# Reshaping a minibinder for a DNA ligase family protein

A tryptophan lies beside a leucine-rich strand on the target, an ATP-dependent DNA ligase family profile domain-containing protein from a Myxococcota bacterium.

Target sequence: MNTPMLLKNFEDTPVRYPLWVERKHDGIRAVVLVDEAGRGTAWSRYGRPLPAAQGIADQVAATMGPGHVVDGELDAGSWGLTQSAIKRKDPAGLVYRPWDALTLSEWTAGLSEAHLMKRRARLDVLRGVPGVEVVDGLLVLNEAALGVCFTDAIERKFEGVVIKDLHAPYVCGVRSGMWQKLKMGRREEW

Starting 64-residue minibinder: MAEAAVFYFPPENGEDPKDVIEKLVENGLMTDEEFENLSRFLKTYDEELLEFLKEVYKKYKERQ

In silico complex, binder last:
């Protein structure tokens, strides 16, 4: 089982604009795998089964068809509520928030060479699926706009933002500068 | 440079991307840097919208 791409903490190193910026949710990382037979399963970032999300995995599988892997986050309203739901194997109130998708072949190889917006376009069929809320992003054209986006995310009670390079590949298990998190500088678990 | 250099995909509240672009440009809220960066993105992802952006920006710059 491969592991999903990881985040690096934001640095003062220049980035190349434009950037893709998403609001950072405070949930539990979850990978939904749809095998070649069209069967969906959900997995933690460490490869442990997530049976509380089986209904979500079934919906993803039915919608996308065989041979896909979806990367996102489970959310029951807070980190604590999400962890409790997972521990109890309770699907009630659980929402899946995907932000990236690979083919199963790409996931097995540990690499998708498709650029971010092409990978994200694979998620469009999931819009409107019950229990699934695709994470939308912002095209940020300069550093001043990044600051505005961050302040807005904090005011809306998100943890911060995730900053993504538009052209970088998805690399399984790598903590690259191509995905960076920007938080208020408290906990930097990613 | 401006706070209006944030561009949603898809636009919030169902706004037409052409209307958003037109509003930003005609109100003087898009710098040359922002125009170039947005153009770079649109060249890959929406060439019709790119041509619209170029036309609106050219008209704005001609009136300055």

The binder's strand initially pairs with the backbone of target L139, while its second helix lies across target L141 and M117. All structures and binding outcomes here are computed, not measured. Mutations always belong to the binder, and each round starts from the running best, which only a higher-ranking design replaces.

## Round 1: A5G/F7I

What does A5G/F7I do at the start of the binder's strand? The design ranks higher and becomes the running best. Both positions keep their backbone hydrogen bonds, to target L141 and L139 respectively. Binder M1 and P10 gain contacts while the second helix loses some, suggesting a small shift in seating.

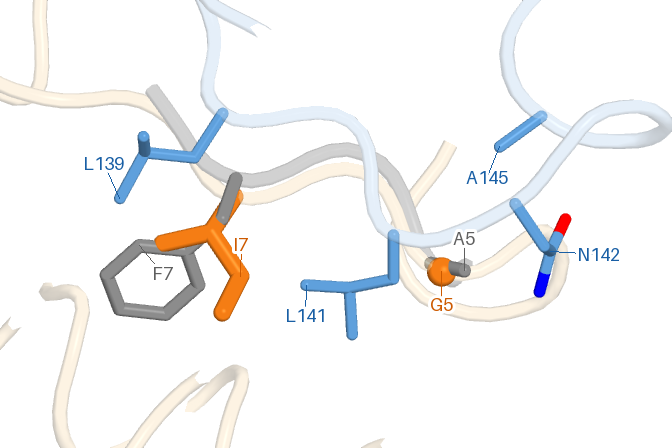
A5G/F7I near target L139, L141, N142 and A145, with old side chains gray, new ones orange and target residues blue. Each close-up shows one of several predicted models, with close polar atoms joined by dashes; some don't hold up in repeat predictions, and the text doesn't count them.

## Round 2: P11H/E34D

How does P11H/E34D fare? It comes out ahead in the prediction and is kept. In the second helix, the shorter D34 preserves the hydrogen bond to target N142 and adds contact with target L141. Loop residue H11 grazes target D124 and R127, where proline had no lasting partner. Either mutation could be responsible.

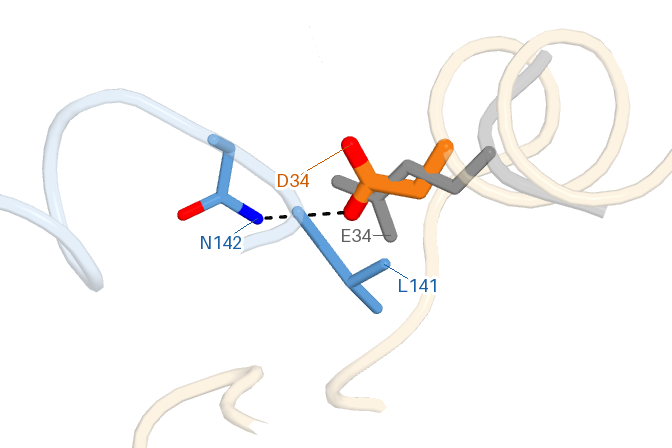
E34D beside target L141 and N142.

## Round 3: V6I/P10R

Does V6I/P10R help the strand and following loop? No, it ranks lower. Valine rests against target L138 and C149, whereas isoleucine here only skims target L138 and L139. Arginine, like the proline it replaces, finds no regular partner.

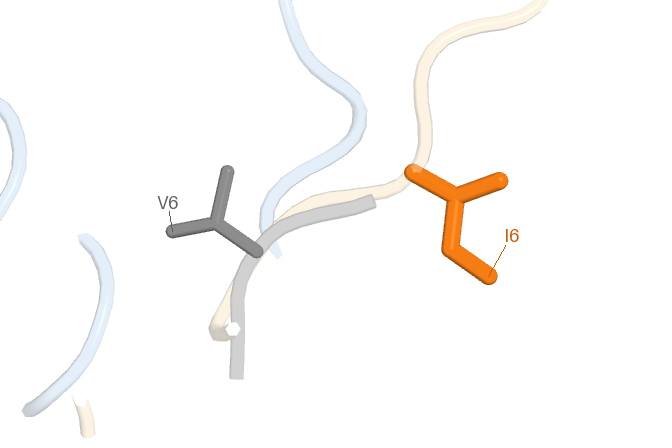
V6I, with the old binder overlaid on the new pose and no target residue near enough to draw.

## Round 4: A4Y/E12Y/Y45D

What comes of A4Y/E12Y/Y45D? It ranks far lower, with no reliable placement on the target. In the running best, A4 touches target V148, E12 forms a salt bridge with target R120, and Y45 covers target M117. Removing that bridge or putting a charge beside methionine could each be costly.

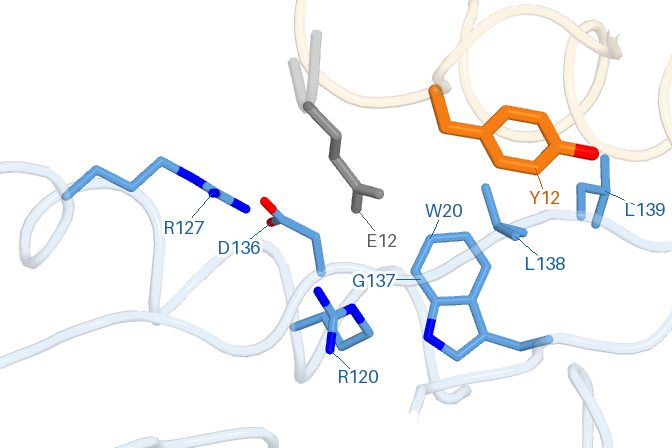
E12Y, overlaid on the earlier pose, near target W20, R120, D136 and G137.

## Round 5: Y8L/L24F

And Y8L/L24F, in the strand and first helix? This pair falls behind in the prediction. Tyrosine lies against target L138, which the smaller leucine hardly reaches, a plausible cost. Position 24 only brushes target L141 with either side chain.

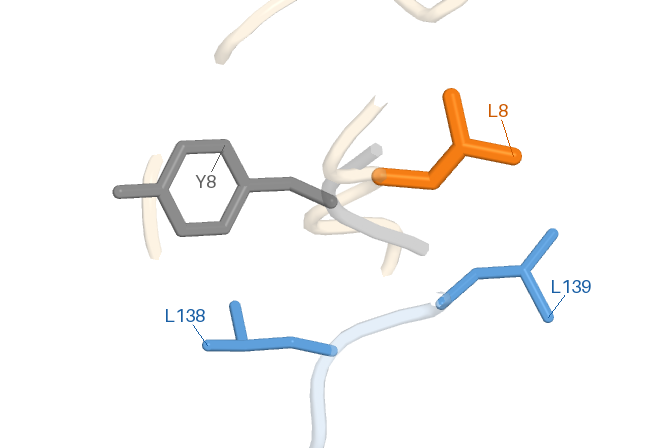
Y8L beside target L138 and L139.

## Round 6: F9L/M30V

Where does F9L/M30V land? It ranks higher and carries forward. Strand position 9 stays against target W20 but trades target M117 for L139, so leucine may fit this hydrophobic patch better than a rigid ring. Loop position 30 remains at the fringe of target L141.

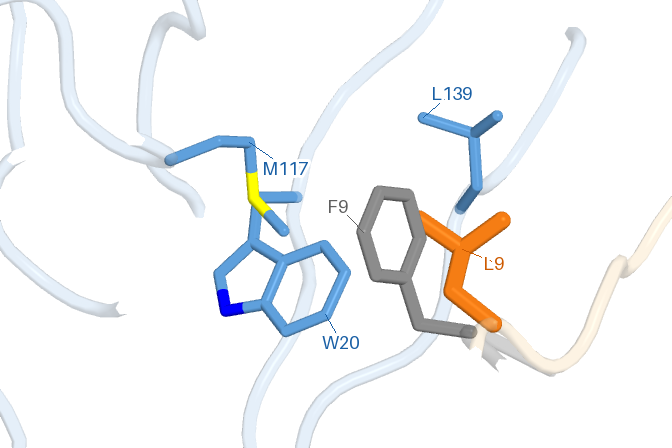
F9L among target W20, M117 and L139.

## Round 7: P10R/E12G

How does the loop take P10R/E12G? The design comes out far behind in the prediction. Glycine gives up E12's hydrogen bond to the backbone of target G137, and arginine merely grazes target D136. Losing proline while adding glycine may also loosen the loop.

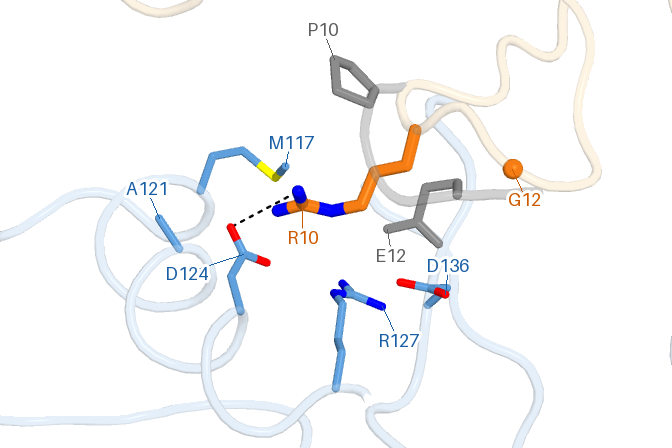
P10R/E12G near target D124, R127 and D136, with the old binder overlaid on the new pose.

## Round 8: H11Q/L38W

What about H11Q/L38W? It ranks far lower, and its binding position becomes uncertain. Beforehand, H11 meets target D124 and R127, and L38 in the second helix presses on target L141. Tryptophan may be too bulky there, though its effect is not isolated.

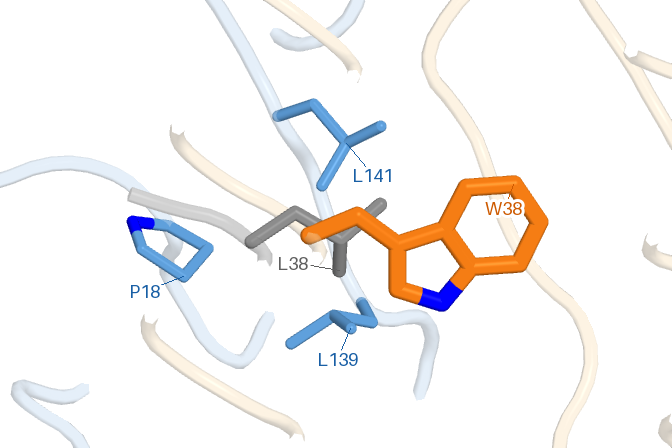
L38W near target P18, L139 and L141.

## Round 9: T44K

Does T44K, in the second helix, make a difference? Yes, it falls far behind in the prediction, with no dependable docking. Threonine has no lasting target contact here, so the contacts do not explain the drop.

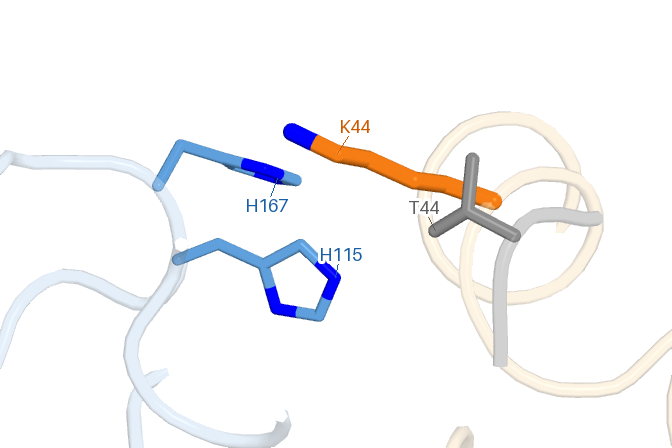
T44K, overlaid on the earlier pose, near target H115 and H167.

## Round 10: E12M/N37I

What follows from E12M/N37I? The design ranks far lower and cannot be placed reliably. Methionine cannot reproduce E12's hydrogen bond to target G137, and beta-branched isoleucine may sit poorly in the helix where N37 meets target Y17.

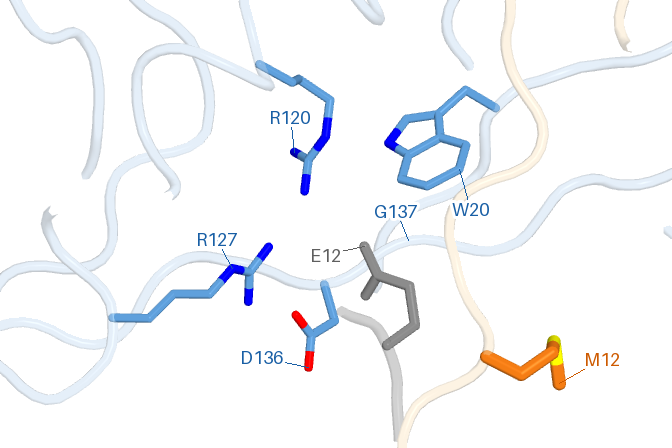
E12M, overlaid on the earlier pose, near target W20, R120, D136 and G137.

## Round 11: I7L/E12G

How does I7L/E12G compare? It ranks lower. Leucine preserves both the backbone bond and the side-chain contact with target L139. Glycine again abandons target D136 and G137, making it the likelier cause, and binder V6 loses target C149.

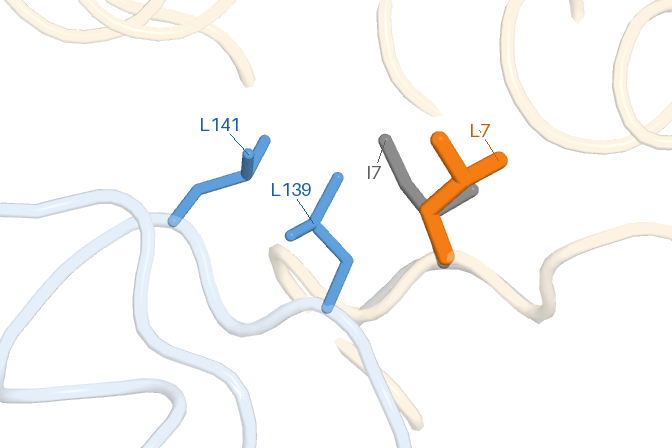
I7L beside target L139 and L141.

## Round 12: V6Y/L38Y

What do the tyrosines of V6Y/L38Y bring? They put the design far behind in the prediction, without a trustworthy pose. V6 normally nestles against target L138 and C149, and L38 against target L141. Large rings may overfill one or both spaces.

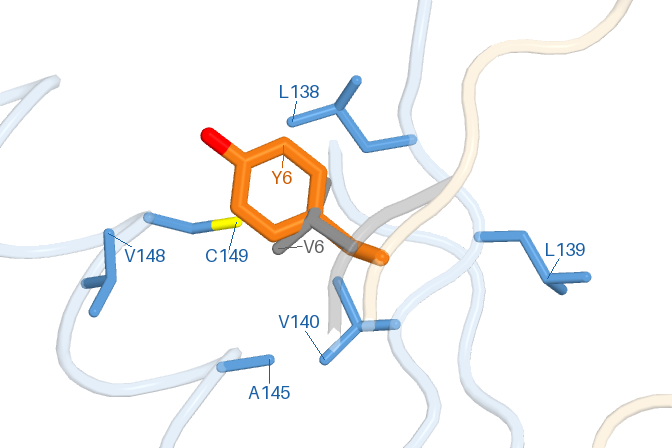
V6Y among target L138, A145, V148 and C149.

## Round 13: K23R/D34E/N37G

How do the helices respond to K23R/D34E/N37G? The design ranks lower. Position 23 stays off the interface, position 34 keeps its hydrogen bond to target N142, and glycine exchanges contact with target Y17 for a faint touch on target P18. No single cause can be assigned.

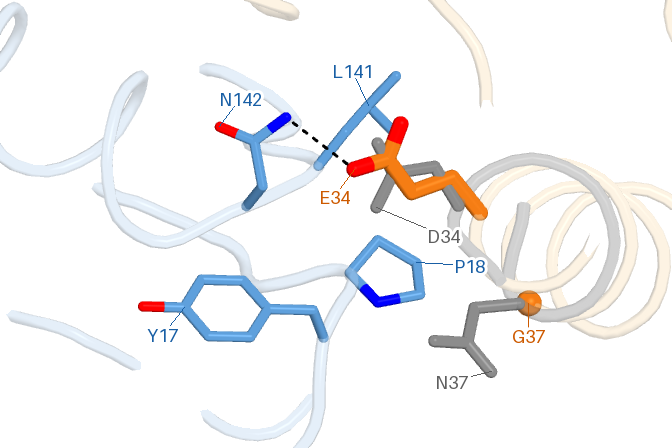
D34E/N37G near target Y17, P18, L141 and N142.

## Round 14: Y8F/D34Q

What happens with Y8F/D34Q? It ranks far lower, leaving the complex poorly defined. The ring that lay on target L138 loses its hydroxyl, and the partner of target N142 becomes longer and neutral. Disturbing that hydrogen bond is one possible reason.

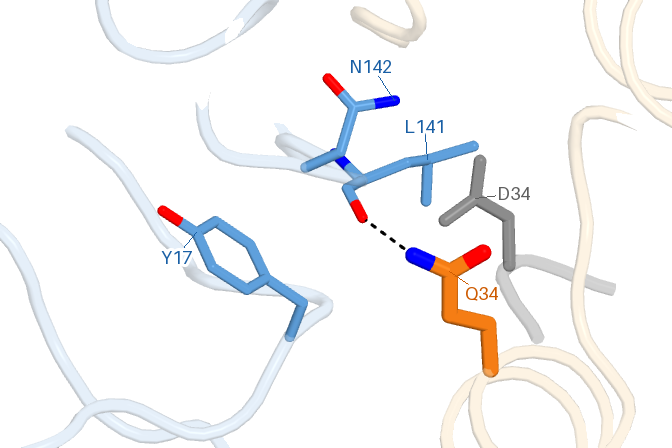
D34Q near target Y17, L141 and N142.

## Round 15: P10R

What does P10R do alone? It comes out far behind in the prediction, with no reliable placement. P10 has no persistent target contact in the running best, so its value may lie in stiffening the loop after the strand.

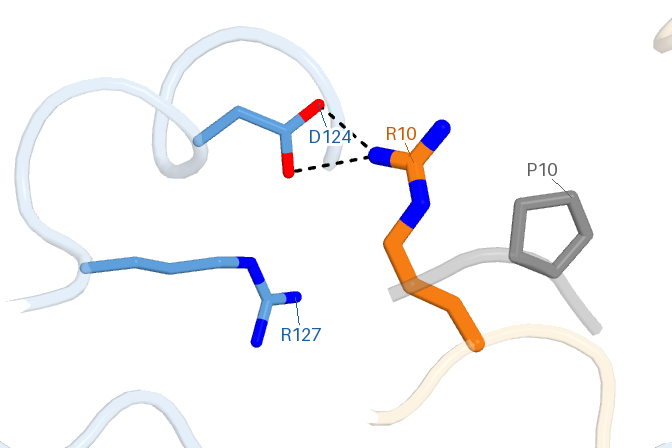
P10R near target D124 and R127.

## Round 16: V6I/Y8R/H11F

How does V6I/Y8R/H11F fare? It ranks higher and becomes the running best. I6 adds target A145 and V148 to valine's contacts. R8 still lies along target L138 and gains a salt bridge to target D136, despite nearing the positive target R23. F11 lets go of target D124 and R127, while binder L9 gains a backbone bond to target G137. Tighter strand pairing plausibly explains the gain, though no mutation is isolated.

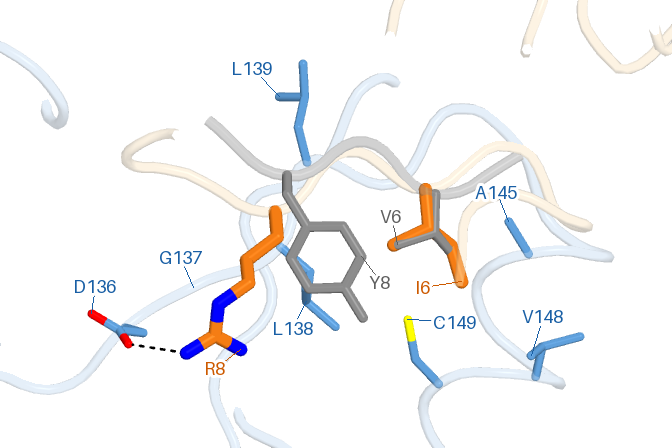
V6I/Y8R near target D136, L138, A145, V148 and C149.

## Round 17: N37G

And N37G by itself? It comes out ahead in the prediction and is kept. Asparagine touches target Y17 and P18 and hydrogen-bonds to the former's backbone, while glycine scarcely reaches the proline. These losses do not explain the gain, but the result suggests that round 13 suffers from its other mutations or its different background.

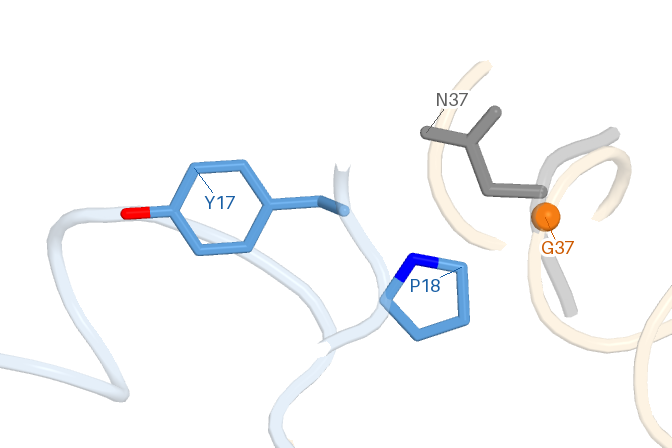
N37G beside target Y17 and P18.

## Round 18: L9F/G37N/R40E

Where does L9F/G37N/R40E land? It ranks far lower. F9 adds target M117 and L139 and N37 regains target Y17, but E40 loses arginine's light touch on target Y17 and P18, and binder M1 leaves target V148. The contacts hardly account for so large a drop, though two mutations reverse changes kept earlier.

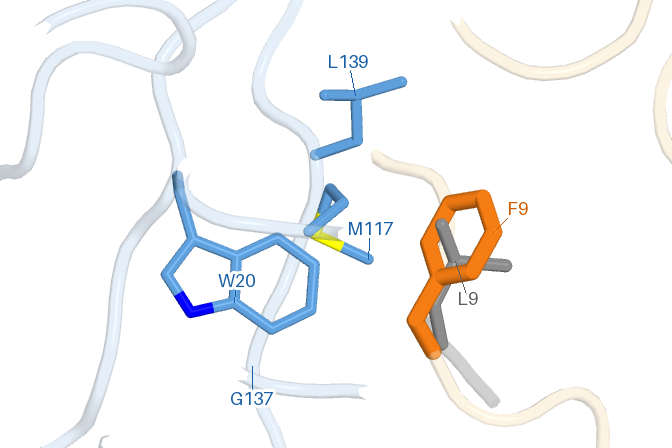
L9F among target W20, M117, G137 and L139.

## The resulting design

The best design is that of round 17, which ranks far higher than the start and has a confidently predicted interface. It carries A5G/V6I/F7I/Y8R/F9L/P11F/M30V/E34D/N37G.

Final sequence: MAEAGIIRLPFENGEDPKDVIEKLVENGLVTDEDFEGLSRFLKTYDEELLEFLKEVYKKYKERQ

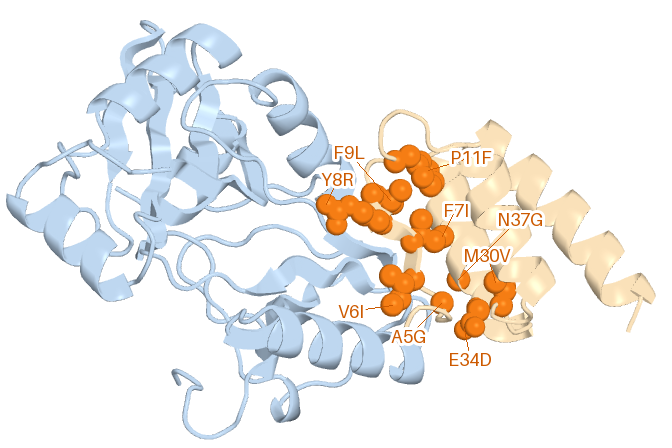
The whole final complex, with the target pale blue, the binder pale orange and side chains changed from the start as orange spheres.

What does this target want from a binder? The predictions favor a strand whose backbone pairs, through positions 5, 7 and 9, with target L141, L139 and G137. Medium aliphatic side chains suit it: I6 against target A145, V148 and C149, I7 on target L139, and L9 on target W20. R8 supplies a charge partner for target D136, and proline is preferred at 10.

On the second helix, they favor a short acid at 34 for target N142, leucine at 38 for target L141, glycine at 37, and the aromatic F41 and Y45 over target M117. They disfavor P10R and T44K individually. Large aromatics at 6 or 38 and replacements of E12 also look worth avoiding, although that evidence comes only from combined mutations.